A methionine flanked by two histidines lies at the heart of this binding site on the phosphocarrier protein HPr from Paenibacillus. The site is mostly helical, and the binder is a nanobody.

Target sequence: MKKQFTIQNPFGLQPSPVRHITHMAKAYPLRVSLEIEGKRYDAKSLVQLLSAEAKFGDIVTVSAEEGAAAAEVVDAIGSLLTKVGPSGPAG

Starting design: DVQLQESGGGLVQAGGSLRLSCAASGSLLDMLLVGWWRQAPGKEREFVARIISGENAGLADSVKGRFTISIDSAENTLALQMNRLKPEDTAVYYCFALGDSAYWGQGTQVTVSS

In silico complex, binder last:
Amino acid sequence: MKKQFTIQNPFGLQPSPVRHITHMAKAYPLRVSLEIEGKRYDAKSLVQLLSAEAKFGDIVTVSAEEGAAAAEVVDAIGSLLTKVGPSGPAG
Amino acid sequence: DVQLQESGGGLVQAGGSLRLSCAASGSLLDMLLVGWWRQAPGKEREFVARIISGENAGLADSVKGRFTISIDSAENTLALQMNRLKPEDTAVYYCFALGDSAYWGQGTQVTVSS
């Protein structure tokens, strides 16, 4: 299962959004990955996702291995990527 | 930290209904996601239903049309209404909340007899 999303968080994938994505992916037993600019990152790995240094406007392909919840985990992570989050550290 | 406490599990005959409830110590509407996962003996934990940002509900294909998920904001509880239960729905059901961290409840047993 694969879908593409555009990062809508103006600060990109900084530690807080990355932590949310990893926690979400870990709730599902399926392998889940993000592909950004041709590189693949394990969605369950905080270190890998931070290394991507993804930014506002980047296109991310979210992939999950086949399974009953593959579409659901892809959509859930996509919602985190496209969510306009709360104000920065102040709010 | 958010604490989650499930209730409403039990024994029910196939075709019956059950309503699970999850009380939370923190505001469920402020969570990025709240939901229900389940684990049957010998199987991996699997997704059942969730609500994203208090608004966007999603359910596993195996429970669509039978289960309903909702938040009672006044009581700050997450509910799972389970109708037309099948033996395959037998599992421990866990409440889950995602905020600054991931929080899991201790689980409630649902047993569906044929």

All structures are computed, and whether a swap helps or harms binding is a prediction that no experiment has checked. Numbering runs sequentially along each chain, not by an antibody scheme.

Initially, binder L33 and L98 rest on that methionine, target M24, while binder L32 meets target H20 and binder R50 pairs with target E72. Each candidate is compared with the working design, the best so far, and its swaps are dropped unless stated otherwise.

## Candidate 1

What do framework R50H and CDR3 L98Q do together?

Result: The pair is predicted to be strongly deleterious. No reliable pose emerges. Shortening R50 probably breaks its salt bridge to target E72, while polar glutamine replaces a leucine lying against target H23 and M24. Either could be responsible.

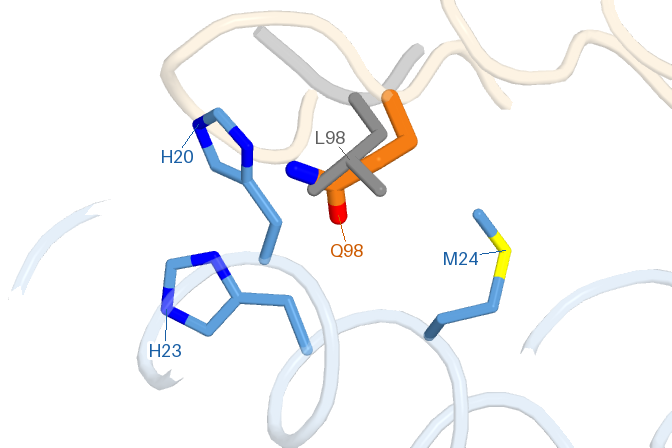
L98Q near target H20, H23 and M24, with the old side chain gray, the new orange and target residues blue. Only one of the repeated predictions is pictured each time, with dashes for its possible hydrogen bonds; the text follows the consensus of the predictions, so the two can differ.

## Candidate 2

How does D100Y in CDR3 fare?

Result: It is predicted to be neutral. Aspartate only grazes target R19 and H20, whereas tyrosine leans on R19 and adds a backbone hydrogen bond to it. Binder F96 also reaches target M24, yet these extra contacts bring no clear gain.

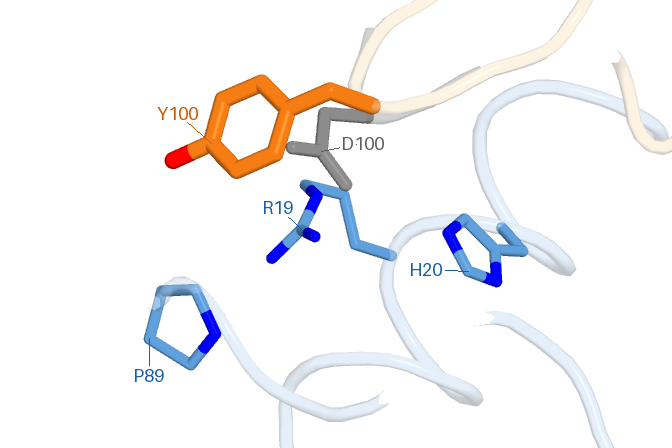
D100Y beside target R19, H20 and P89.

## Candidate 3

What follows from adding a hydroxyl in CDR3 through F96Y?

Result: The swap is predicted to be beneficial and joins the working design. Phenylalanine hardly reaches target A27, but tyrosine settles against both A27 and M24, plausibly covering more of this nonpolar patch.

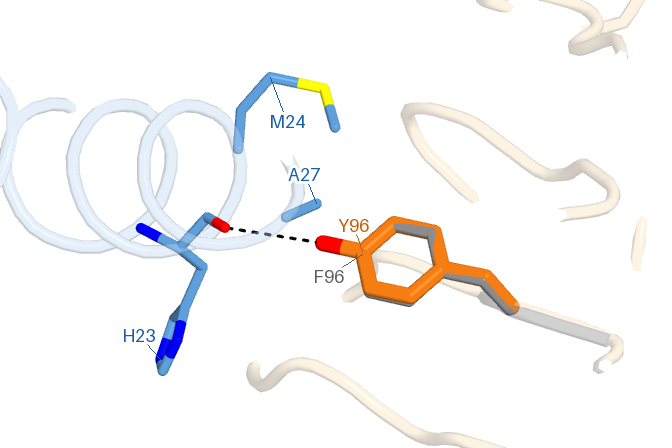
F96Y beside target H23, M24 and A27.

## Candidate 4

What happens with L32V in CDR1 and L98V in CDR3?

Result: Together they are predicted to be beneficial, and both are kept. V32 retains target H20 and L80 but leaves K83; V98 retains target H23 and trades M24 for H20. Binder N56 gains a hydrogen bond to target S79. Compact hydrophobic side chains may fit better around the histidines, though neither swap can be credited alone.

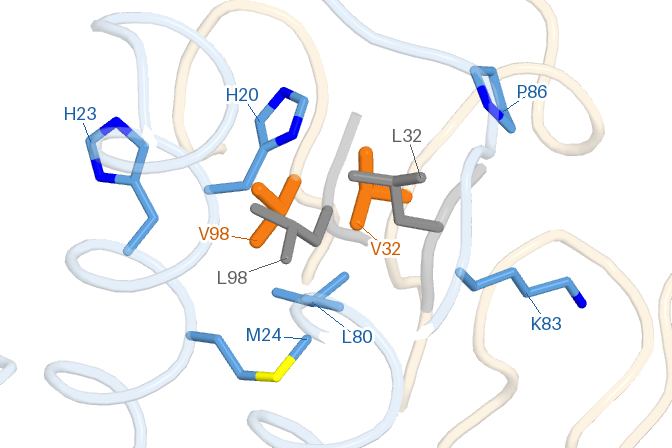
L32V and L98V among target H20, H23, M24, L80, K83 and P86.

## Candidate 5

How do D100N and S101A affect CDR3's fit?

Result: This combination is predicted to be deleterious. Before and after, both positions merely brush the target around R19 and H23. Losing a negative charge near R19 might matter, but the contacts offer no clear explanation.

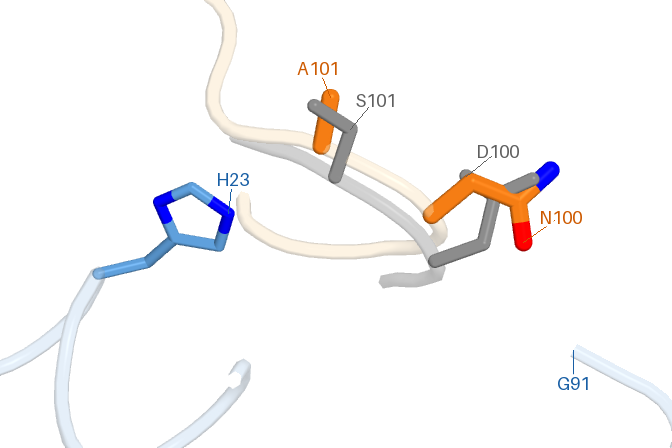
D100N and S101A with target H23 and G91.

## Candidate 6

What comes of V32K in CDR1 with V98T in CDR3?

Result: The effect is predicted to be strongly deleterious, and the binder cannot be placed with confidence. The valines cover target H20, H23 and L80, so a charge and a hydroxyl in their place may be costly to bury.

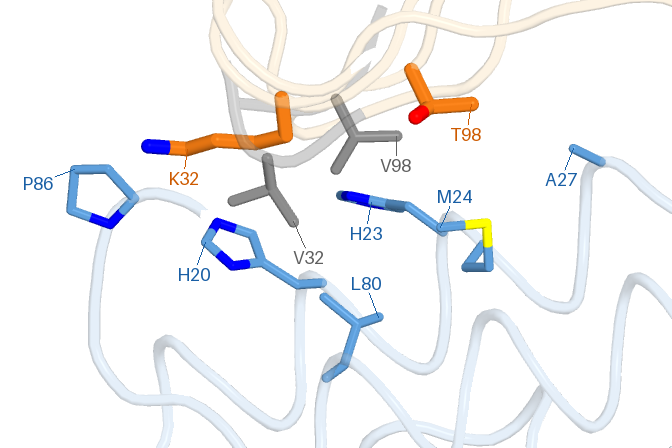
V32K and V98T among target H20, H23, M24, A27, L80 and P86.

## Candidate 7

How does V32L in CDR1 combine with S53T in CDR2?

Result: These swaps are predicted to be strongly deleterious, leaving no dependable pose. Beforehand, V32 sits on target H20 and L80, and S53 skims target K83. Earlier designs accommodate L32, so suspicion falls on threonine's branching or on leucine in its changed surroundings.

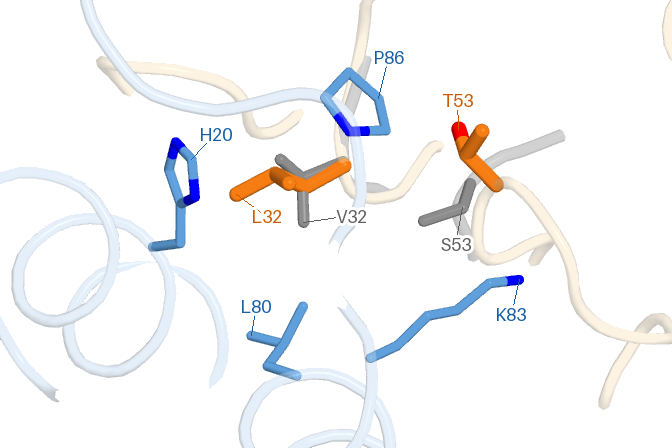
V32L and S53T, overlaid on the earlier design's pose, with target H20, L80, K83 and P86.

## Candidate 8

What does L33M in CDR1 change?

Result: Methionine is predicted to be beneficial and is carried forward. Both side chains contact target M24, and the flexible, unbranched one may mould to it better. The gain comes despite binder N56 losing its hydrogen bond to target S79.

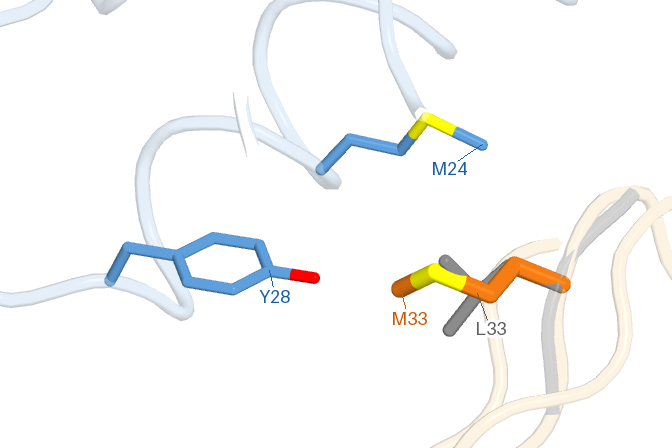
L33M beside target M24 and Y28.

## Candidate 9

Where does A102Q in CDR3 lead?

Result: It is predicted to be deleterious. Both residues lie against target H23, so the contacts leave the loss unexplained. A small methyl group may suit this spot better than a long polar chain.

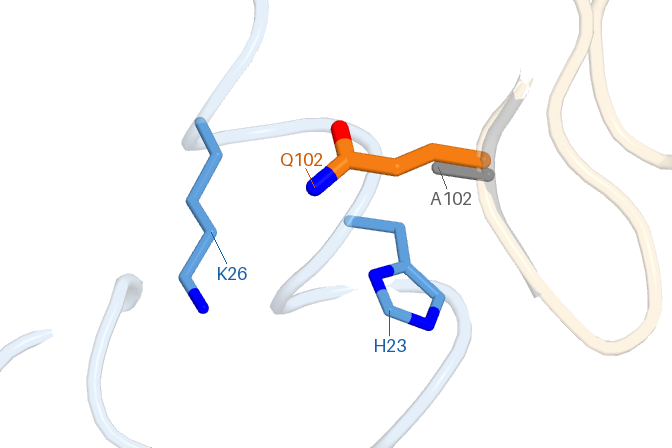
A102Q beside target H23 and K26.

## Candidate 10

What about I52V in CDR2 with G99P in CDR3?

Result: The pairing is predicted to be strongly deleterious and yields no trustworthy pose. I52 normally spans target M24 and A76, while G99's backbone hydrogen-bonds to target H20. Valine has less reach, and proline restricts the backbone and lacks an amide hydrogen; either could disrupt the fit.

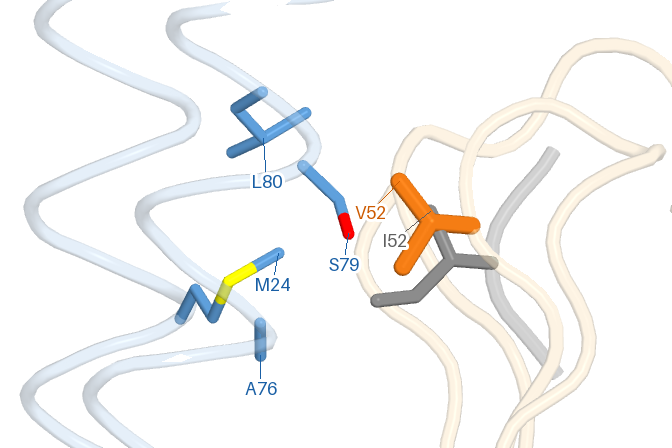
I52V among target M24, A76, S79 and L80.

## Candidate 11

How does the design respond to V32G in CDR1?

Result: Glycine is predicted to be strongly deleterious. Valine's packing against target H20 and L80 gives way to glancing contact with H20 and M24, probably leaving a gap. New contacts from binder I52 and N56 to target S79, and binder D100 to target S16, fail to compensate.

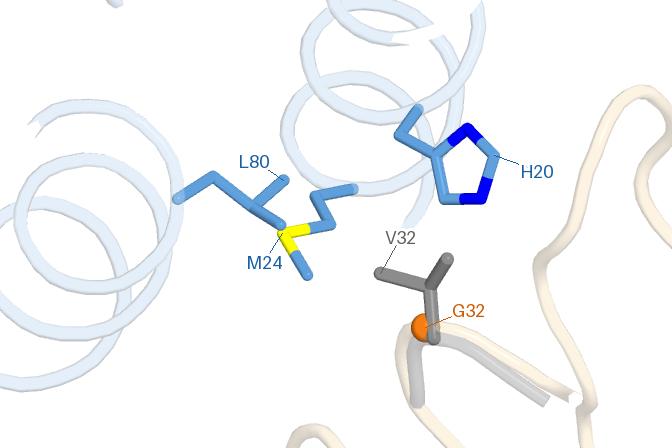
V32G beside target H20, M24 and L80.

## Candidate 12

What is the effect of S101G in CDR3?

Result: This change is predicted to be neutral. Serine and glycine alike scarcely touch target H23, suggesting that the hydroxyl contributes little.

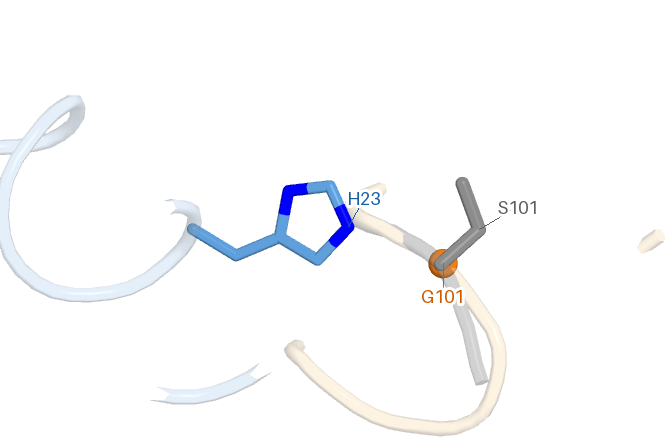
S101G beside target H23.

## Candidate 13

How do A57I in CDR2 and Y96F in CDR3 fare?

Result: Jointly they are predicted to be beneficial, and both enter the working design. Position 96 stays on target A27 but gives up the hydrogen bond that tyrosine by now makes to the target H23 backbone. Position 57 has no consistent target contact either way, so the contacts do not explain the gain.

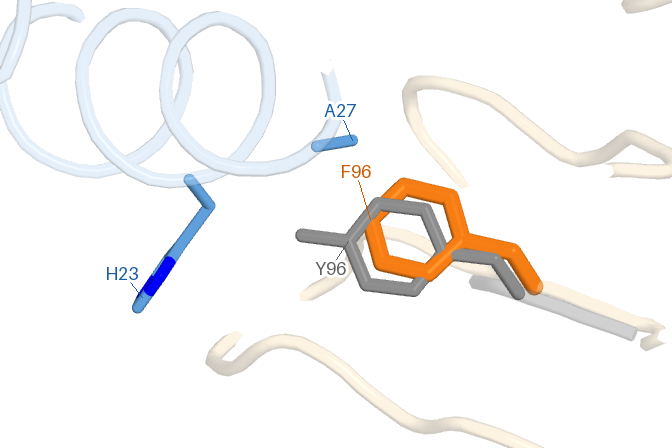
Y96F beside target H23 and A27.

## Candidate 14

What does N56T do in CDR2?

Result: Threonine is predicted to be deleterious. Either residue only brushes target S79. An effect on loop shape is possible, but the contacts reveal no cause.

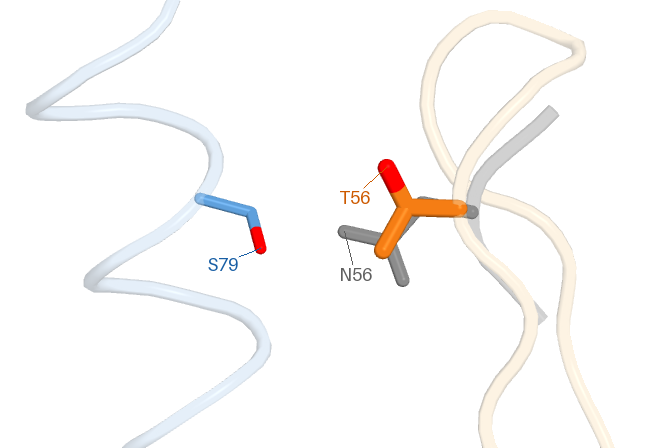
N56T beside target S79.

## Candidate 15

What follows from S53R in CDR2 and G99L in CDR3?

Result: The net effect is predicted to be neutral. Arginine loses serine's hydrogen bond to target K83 and just skims H20, L80 and K83. Leucine preserves the backbone hydrogen bond to target H20, which evidently does not require glycine.

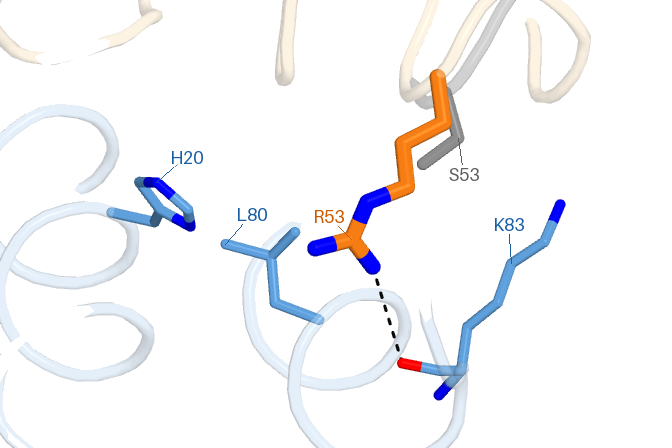
S53R beside target H20, L80 and K83.

## Candidate 16

How does framework R50N work with CDR3 F96G?

Result: The two are predicted to be strongly deleterious. A hydrogen bond to target Y28 replaces the salt bridge to E72, and position 96 leaves target A27. Binder W37, I52 and V98 lose contacts, while F47 and D100 gain some. The lost charge pairing and aromatic packing probably outweigh those gains.

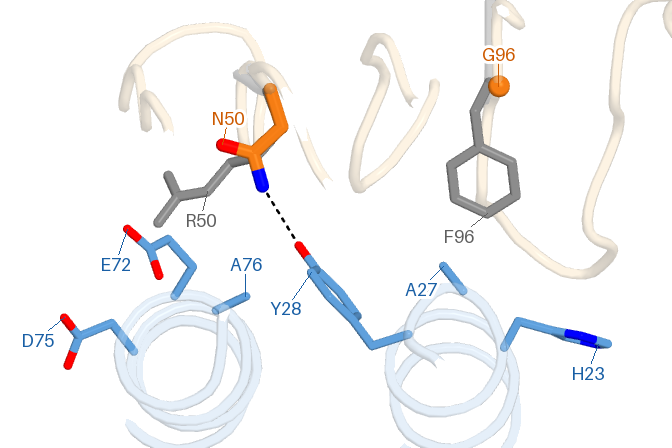
R50N and F96G among target H23, A27, Y28, E72, D75 and A76.

## Candidate 17

What happens with R50Y in the framework?

Result: This single swap is predicted to be strongly deleterious, with no convincing pose. Tyrosine cannot reproduce arginine's salt bridge to target E72, suggesting that this charge pair anchors the binder.

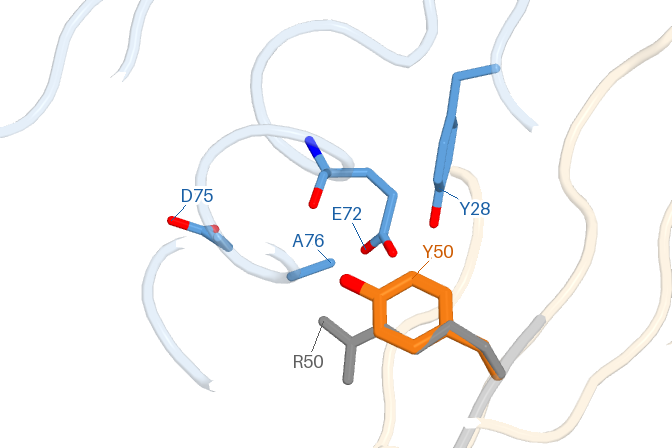
R50Y, overlaid on the earlier design's pose, with target Y28, E72, D75 and A76.

## The final design

Candidate 13 is the best overall, with much better predicted binding than the start and a confidently modelled interface. It carries L32V, L33M, A57I and L98V, with position 96 back to phenylalanine.

Final sequence: DVQLQESGGGLVQAGGSLRLSCAASGSLLDMVMVGWWRQAPGKEREFVARIISGENIGLADSVKGRFTISIDSAENTLALQMNRLKPEDTAVYYCFAVGDSAYWGQGTQVTVSS

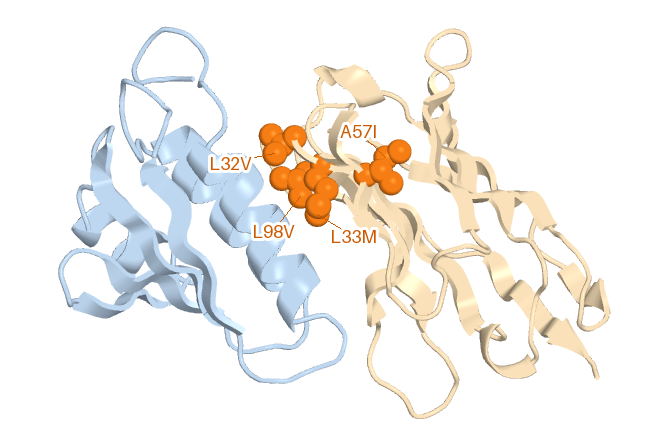
The final complex, with the target pale blue, the binder pale orange and side chains that differ from the start as orange spheres.

The predictions favor a hydrophobic binder surface supported by a salt bridge from R50 to target E72. Compact V32 and V98 cover target H20, H23 and L80, while flexible M33 and branched I52 meet target M24. Aromatic W37, F47, F96 and W104 surround target A27 and Y28, although only position 96 is varied among them.

They also favor small A102 against target H23, asparagine over threonine at binder 56, and a backbone at binder 99 that can bond to target H20. They disfavor replacing R50 or stripping away side chain 32. Polar residues at binder 32 and 98 and proline at 99 also look risky, though that evidence comes only from paired swaps.